Mutating a minibinder against an Actinoplanes GyrI-like protein

A loop tyrosine marks this site on the GyrI-like small molecule binding domain-containing protein from Actinoplanes. The site also takes in the end of a helix and several largely hydrophobic strands, and a 71-residue minibinder faced it mainly with its first two helices.

Target: MTTARGHLAAITSRPMLIAVPRHHVLVVDGTGERDGARFRAAAKALYTASAAVRRALGASYSLPPPEGVWPDIGSAWRWQLMMRQPPQVTADLVARVVAGDLGVRWESHPETLCAQALHVGPYREVRTTVNRMLTHVGKLGYDVAEGHHEIYLSNPQRTAPAKLKTVVRYRVRCRRN

Starting binder: ELSEEQLAKIAKQLIKQNMEEEAMSVIGFLGRHFPEGIEEVFKQLIEVAEKAGNPSIAKKIKKELKKYRKR

Folding the sequences together gives this model.
């Protein structure tokens, strides 16, 4: 399985709860403006590392879209960029193949229940999609946890802003104690 | 971190609203993370689906429950 079929089947503009399966990622931490110099350098490092591990496996799978996570409520200054890897990409393989000075690390992420929706349009309008997600989760009596997560299905350098496709995702959490 | 009871409550609401895909995502998550209670919880969810008139969901929950009985 080169991609999670359940993940792909749940990509719609309608907000939905999904179980995001256990998976591996390559990660770079950073600070600075969204889509600024540090952000673009981190994306390049992730693509370089992802291509290297694919080459080492002798594989031909498509490299995954990059993902951004903003862990802080109310601030876009600190971020993580990630690229999801197939199961064969282990910590040992990454340590052996990826240059240590790229700042790229391997992580295993557990299965998590999330709210998700596809955003079609400019990044500045993402709040509209987030609001629909909050409404959906709120009607069930729950909330979302910290960590605004975006998966960039379109290259902004080659795609008009109105046509950009971004998956927006949050972990679900209990609102009441 | 959502508890077994909280996940079951979410699942019941999704079943009653006939939101099959979402319901099965939550039910699958519930079974994988809280296997010890699965017989009682899934039987309750099956009953909710049958009372709500959602036999497709009830059938899928029964199929999911069988996966755990083989252990």
């Amino acid at each position: 399985m080169t991609t999670a079929r359940g993940h792909l089947a749940a990509i719609t503009s309608r907000p939905m709860l999904i179980a995001v399966p256990r998976h591996h990622v390559l990660v770079v931490d950073g600070t600075g403006e969204r889509d600024g110099a540090r952000f673009r350098a981190a994306a390049k490092a992730l693509y370089t590392a992802s291509a290297a591990v694919r080459r080492a496996l002798g594989a031909s799978y498509s490299l995954p879209p990059p993902e951004g996570v903003w862990p802080d409520i109310g601030s876009a200054w600190r971020w993580q960029l990630m690229m999801r890897q197939p199961p064969q990409v282990t910590a040992d393989l990454v340590a052996r193949v990826v240059a240590g000075d790229l700042g790229v690390r391997w992580e295993s992420h557990p299965e998590t229940l999330c709210a998700q929706a596809l955003h079609v349009g400019p990044y500045r309008e993402v709040r509209t999609t987030v609001n629909r997600m909050l409404t959906h989760v709120g009607k069930l009596g729950y909330d979302v946890a910290e960590g605004h997560h975006e998966i960039y299905l379109s290259n902004p350098q080659r795609t008009a802003p109105a046509k950009l496709k971004t998956v927006v995702r949050y972990r679900v959490r209990c609102r009441r104690n | 971190e959502l508890s077994e009871e909280q996940l079951a409550k979410i699942a019941k609401q999704l079943i009653k609203q006939n939101m099959e895909e979402e319901a099965m995502s939550v039910i699958g998550f519930l079974g994988r993370h809280f296997p010890e209670g699965i017989e009682e919880v899934f039987k309750q969810l099956i009953e909710v689906a049958e009372k709500a008139g959602n036999p497709s969901i009830a059938k899928k929950i029964k199929k999911e429950l069988k996966k755990y009985r083989k252990r």

All structures and changes in binding described here came from computation, not experiment. Each design was compared with its parent, the best design up to that point, and all mutations were in the binder.

1. Q6D shortened a helix 1 glutamine that lay against target Y142 and C174 and hydrogen-bonded to Y142 through its backbone. The mutation was predicted to stabilize the complex, and this design became the parent. D6 bonded to Y142 through its side chain, while binder Q13 gained a hydrogen bond to the backbone of target L140. The short carboxylate may have seated the helix better.

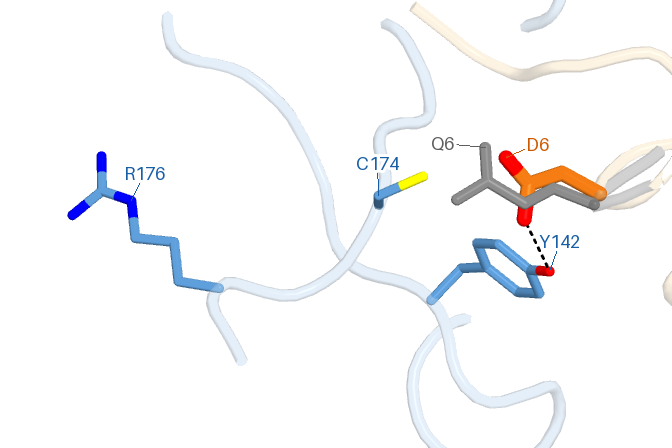
Q6D beside target Y142, C174 and R176, with the old side chain gray, the new one orange and target residues blue. Only one of the repeated predictions is pictured each time, with dashes for its possible hydrogen bonds; the text follows the consensus of the predictions, so the two can differ.

2. E21V, E22Y and R32N removed charges from helix 2. E21 and E22 had touched target M16, and E22 also formed a salt bridge with R14 and hydrogen bonds to H136 and the L17 backbone. R32 had paired with target E111. The modelled interaction got much weaker. No reliable binding pose emerged, plausibly because these polar links were lost, though no single mutation could be blamed.

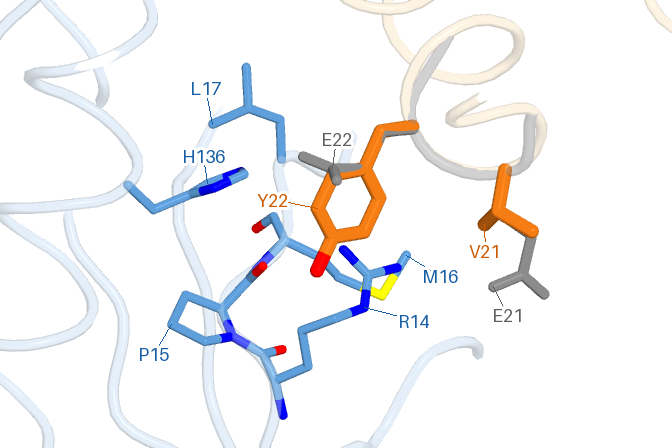
E22Y and E21V, overlaid on the parent's pose, with target R14, M16, L17 and H136.

3. D6M replaced the aspartate that hydrogen-bonded to target Y142. The result was a predicted loss. Methionine rested against Y142 and C174 without the bond, suggesting that a short polar partner for the tyrosine was worth more than extra nonpolar contact.

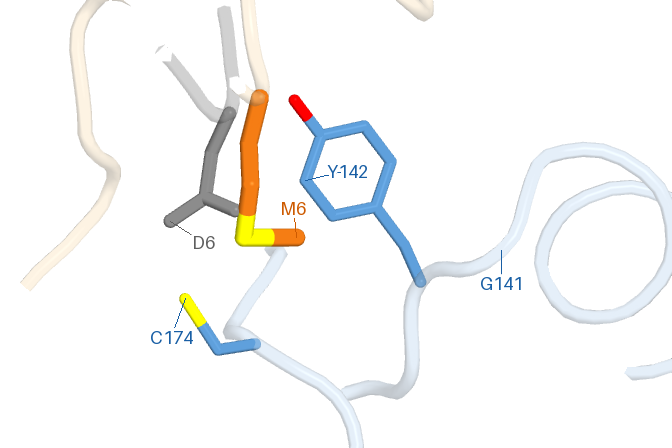
D6M with target G141, Y142 and C174.

4. R32F put an aromatic ring in place of the helix 2 arginine that formed a salt bridge with target E111. It was predicted to destabilize the complex greatly. The binder could not be placed with confidence. A phenyl ring cannot balance a carboxylate, so losing the charge pair was a likely cause.

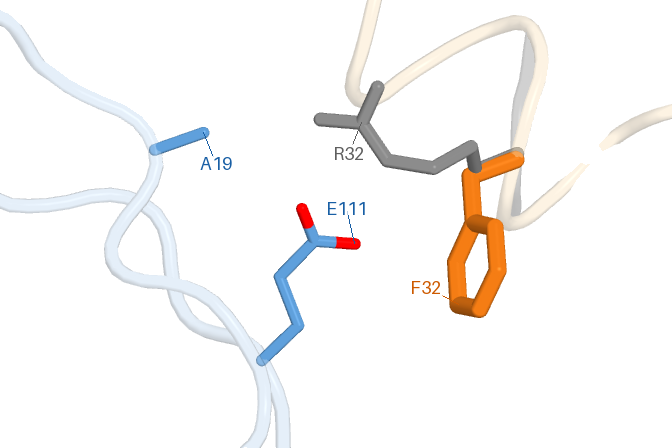
R32F, overlaid on the parent's pose, with target A19 and E111.

5. V26A trimmed a helix 2 valine that sat against target L17 and L113. A large predicted loss followed. Alanine only grazed L113, and probably left a gap over these hydrophobic strand residues.

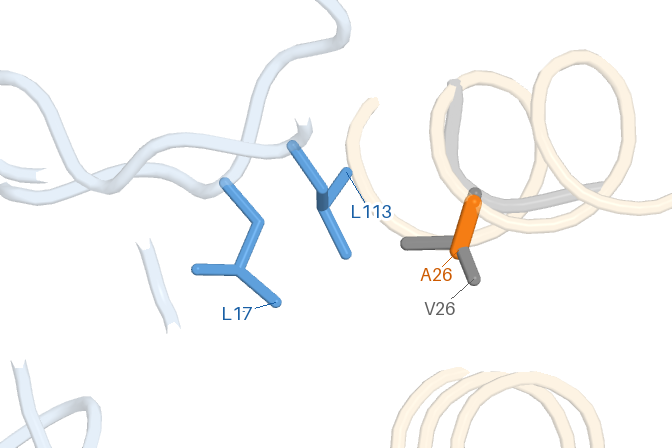
V26A with target L17 and L113.

6. E1R, E22R, F29W and R32L came together. E1 had brushed target C174, E22 had bonded to R14, L17 and H136, F29 had covered A19, E111, T112 and L113, and R32 had paired with E111. The set was predicted to be severely damaging. It gave no dependable pose, but charge reversal beside target R14, a bulkier ring and the loss of R32 were all possible causes.

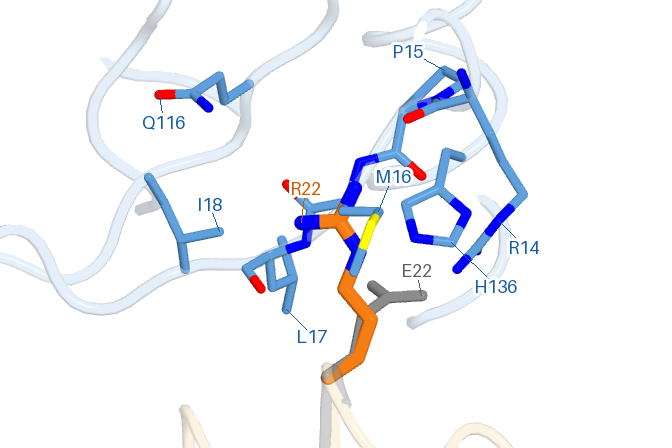
E22R, overlaid on the parent's pose, with target residues including R14, L17 and H136.

7. S3T, S25Q, I38V and F42L were combined. S25, in helix 2, had only skimmed target L17, I18 and A19, while S3 and the helix 3 residues I38 and F42 had no lasting target contact. The modelled interaction got stronger, and this design became the parent. Q25 reached across I18 and hydrogen-bonded to the A19 backbone. Its length may have helped, although its effect was not separated from the others.

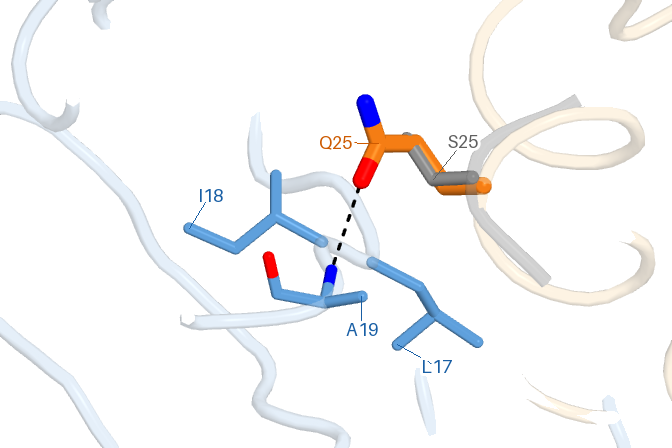
S25Q with target L17, I18 and A19.

8. E1D shortened the first residue, which lightly touched target C174. It was predicted to be tolerated, with no clear gain, so the parent stayed. Aspartate kept the same charge and marginal contact, which probably explained the indifference.

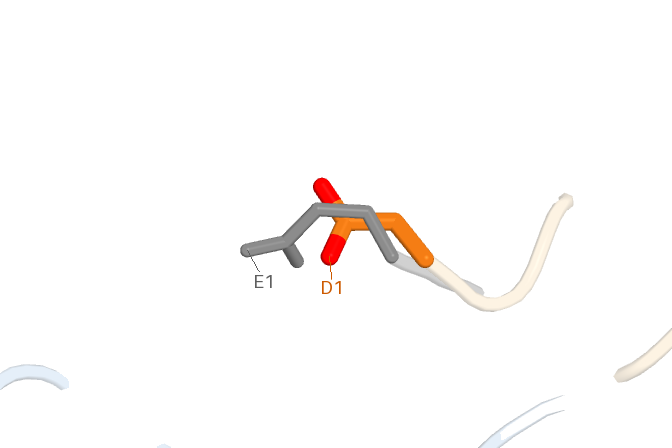
E1D, with no target residue near enough to be drawn.

9. Q13K, M19L and H33Q altered separate parts of the interface. Q13 had leaned on target L140, the loop residue M19 had grazed H136, and H33 had lain against E111 and hydrogen-bonded to it. The set was predicted to be advantageous and was carried forward. K13 touched L140 and bonded to its backbone, L19 remained peripheral, and Q33 kept a bond to E111. Lysine suits the free carbonyls at a helix end, but the gain belonged to the mutations as a group.

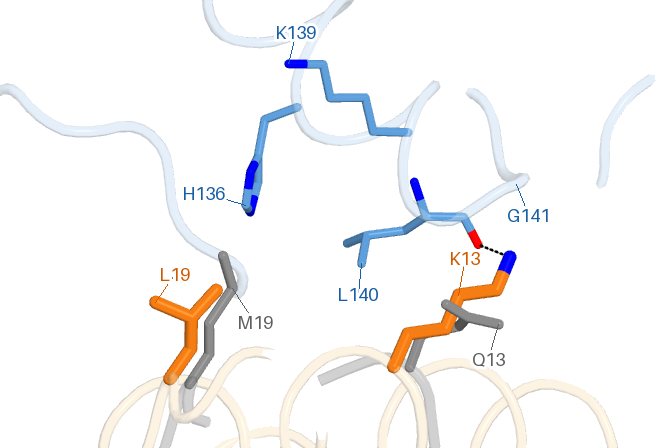
Q13K and M19L with target H136, K139, L140 and G141.

10. K9L, E21M, E22A and F29L spanned both contacting helices. K9 had brushed target Y142, E21 had touched M16, E22 had bonded to L17 and H136, and F29 had covered the patch around L113. The modelled interaction got far weaker. The binder found no convincing position, perhaps because alanine could not replace the glutamate's bonds and leucine covered less than the ring.

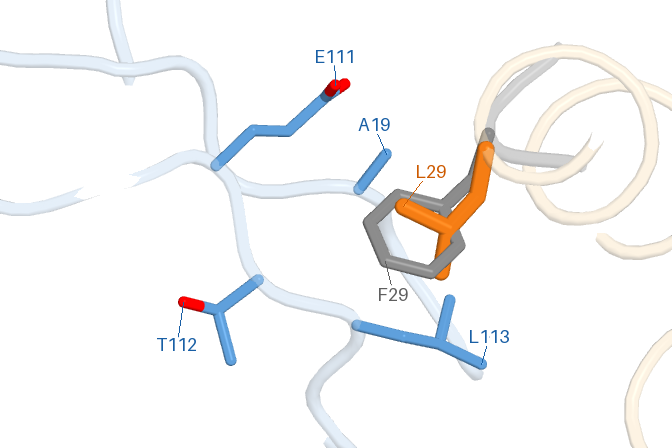
F29L, overlaid on the parent's pose, with target A19, E111, T112 and L113.

11. L7V shortened a helix 1 leucine that just reached target L113. Predicted binding was about unchanged, and the parent was retained. Valine made no persistent target contact, implying that the original touch contributed little.

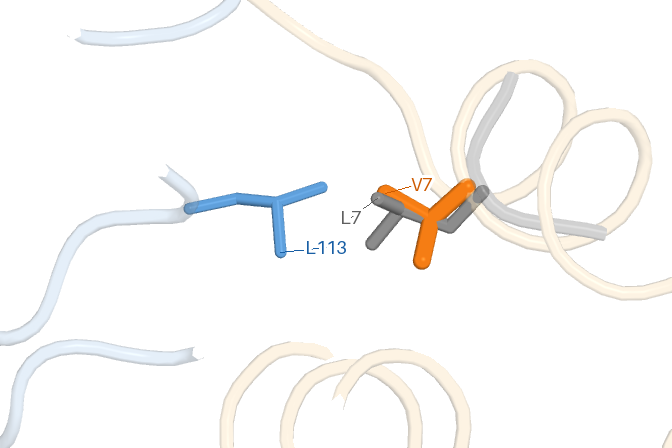
L7V with target L113.

12. L7V returned with K9F, I10L and R32E. L7 and K9 had skimmed target L113 and Y142 respectively, I10 had pressed against Y142, and R32 had paired with E111. The predicted loss was large, and the pose uncertain. Since L7V alone was tolerated, suspicion fell on the rest, especially R32E, which would set like charges side by side.

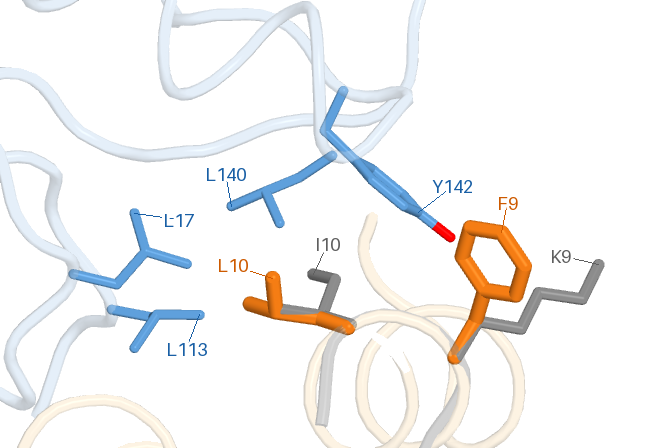
I10L and K9F, overlaid on the parent's pose, with target L17, L113, L140 and Y142.

13. D6Q, K16E, E22S and Q25A were made together. D6 had bonded to target Y142, E22 to L17 and H136, and Q25 to A19, while K16 had no regular partner. The combination was predicted to destabilize the complex. Q6 reverted to bonding through its backbone, S22 held L17 but lost H136 and M16, and A25 touched I18 without the A19 bond. Binder V26 gained contact with target L113 as binder L2 lost it. The thinner hydrogen-bond network was a likely cause.

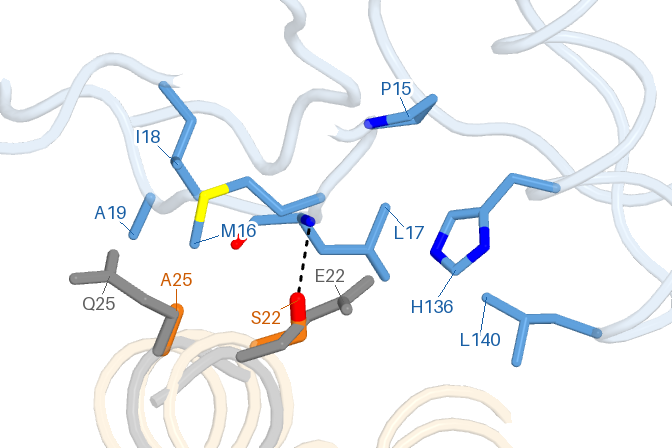
E22S and Q25A with target residues including L17, I18, A19 and H136.

14. I10L came with Q17E, F34H and S56K. I10 had rested on target Y142 and Q17 had grazed L140, whereas F34 and S56 made no sustained contact. The modelled interaction stayed about level, and the parent was kept. L10 reached target L17 and L140 as well as Y142, and binder V26 met L113. However, D6 traded its side-chain bond for a backbone one and shifted its packing to C174, while K13 lost its bond to L140. Gains and losses may have cancelled.

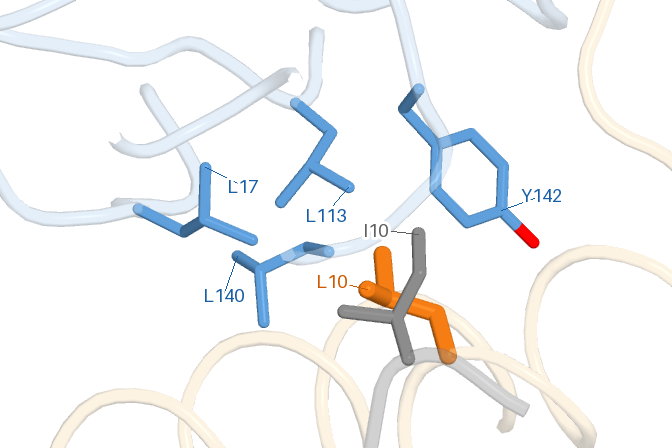
I10L with target L17, L113, L140 and Y142.

15. Q33W replaced the helix 2 glutamine that hydrogen-bonded to target E111. It was predicted to be highly damaging. With no trustworthy pose, contacts could not explain why, though the large indole may not have fitted.

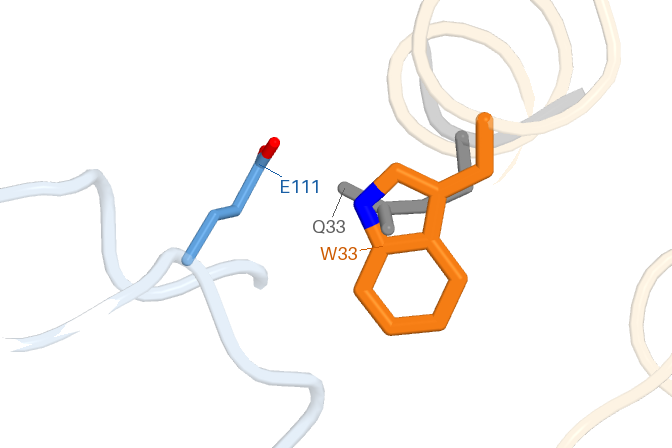
Q33W with target E111.

16. L2Q, E22F and F29L changed the N-terminal loop and helix 2. L2 had nestled among target L113, Y142, V172 and R173, E22 had bonded to L17 and H136, and F29 had covered A19 and E111 to L113. The design was predicted to destabilize the complex sharply. Its placement was unresolved, but it had plausibly put a polar group on a greasy patch and a greasy ring in a polar site.

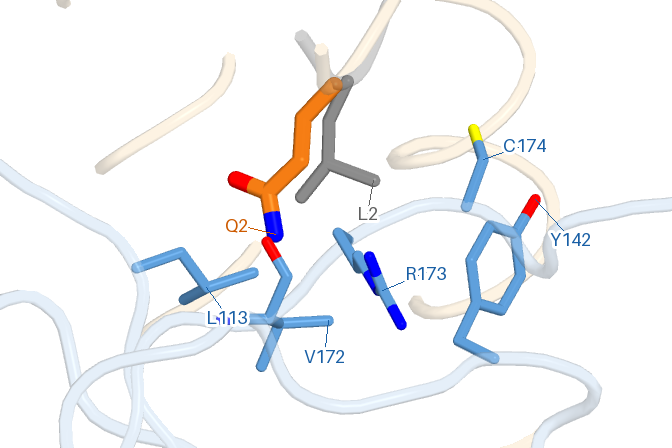
L2Q, overlaid on the parent's pose, with target L113, Y142, V172, R173 and C174.

17. Q33K put a positive charge in place of the glutamine bonded to target E111. The mutation was predicted to be neutral and was not adopted. Lysine had no consistent target contact, so the bond appeared dispensable, and tryptophan's penalty more likely came from its bulk.

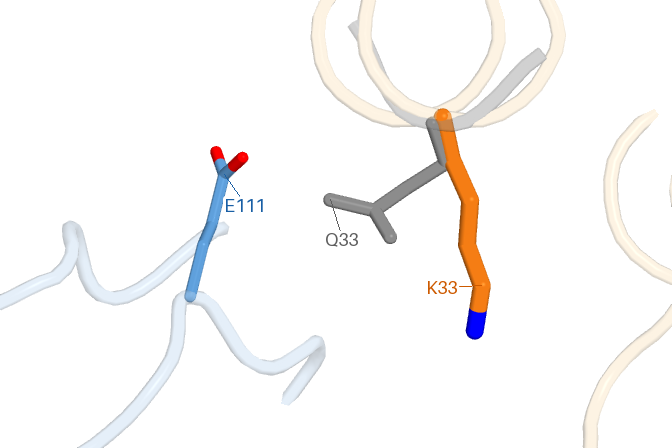
Q33K with target E111.

18. D6P, E22K and F29I replaced, respectively, the partner of target Y142, the glutamate bonded to L17 and H136, and the ring over L113. They brought a steep predicted loss. No credible pose remained. Proline's effect on the helix, the reversed charge and the missing ring could each have contributed.

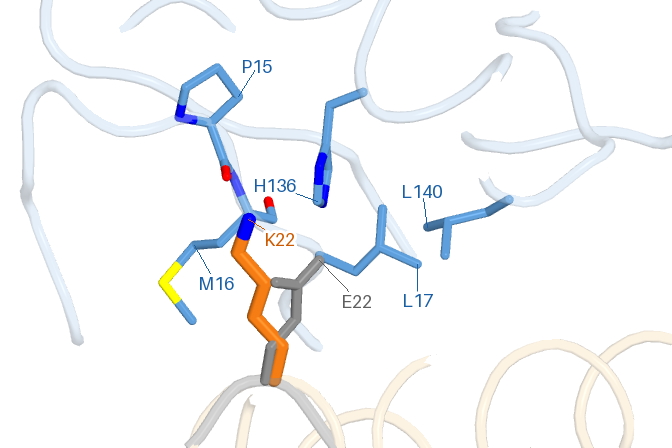
E22K, overlaid on the parent's pose, with target P15, M16, L17, H136 and L140.

Design 9 was the best overall, carrying S3T, Q6D, Q13K, M19L, S25Q, H33Q, I38V and F42L. Its modelled interaction was far stronger than the starting binder's, and its interface was predicted with confidence.

Final binder: ELTEEDLAKIAKKLIKQNLEEEAMQVIGFLGRQFPEGVEEVLKQLIEVAEKAGNPSIAKKIKKELKKYRKR

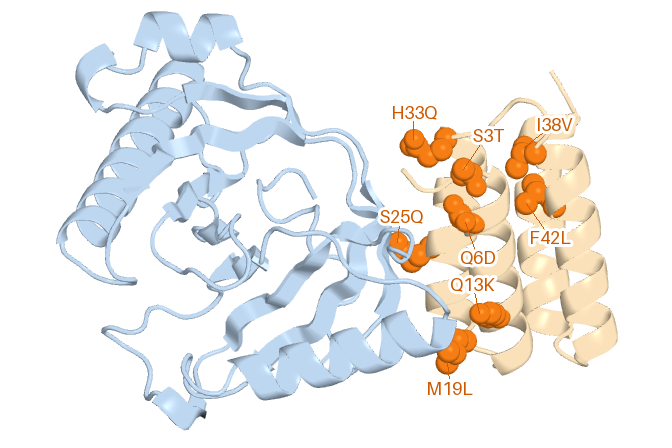
The final complex, with the target pale blue, the binder pale orange and side chains that differ from the start as orange spheres.

Against this target, the predictions favored hydrophobic contacts flanked by well-placed polar groups. Single mutations gave the clearest lessons: a short hydrogen-bonding aspartate at binder position 6 for target Y142, valine's bulk at 26 for L17 and L113, and a positive arginine at 32 for E111. Evidence from combined mutations was less direct, but supported glutamate at 22 for H136 and the L17 backbone, phenylalanine at 29 over the strands, glutamine at 25 for the A19 backbone, lysine at 13 for L140, and leucine at 2 near V172. Binder I10 and L14 supplied further hydrophobic contact with target Y142 and L140. Positions 1 and 7 tolerated conservative changes. The predictions argued against methionine at 6, alanine at 26 and tryptophan at 33, and every design that replaced binder E22, F29 or R32 was a predicted loss.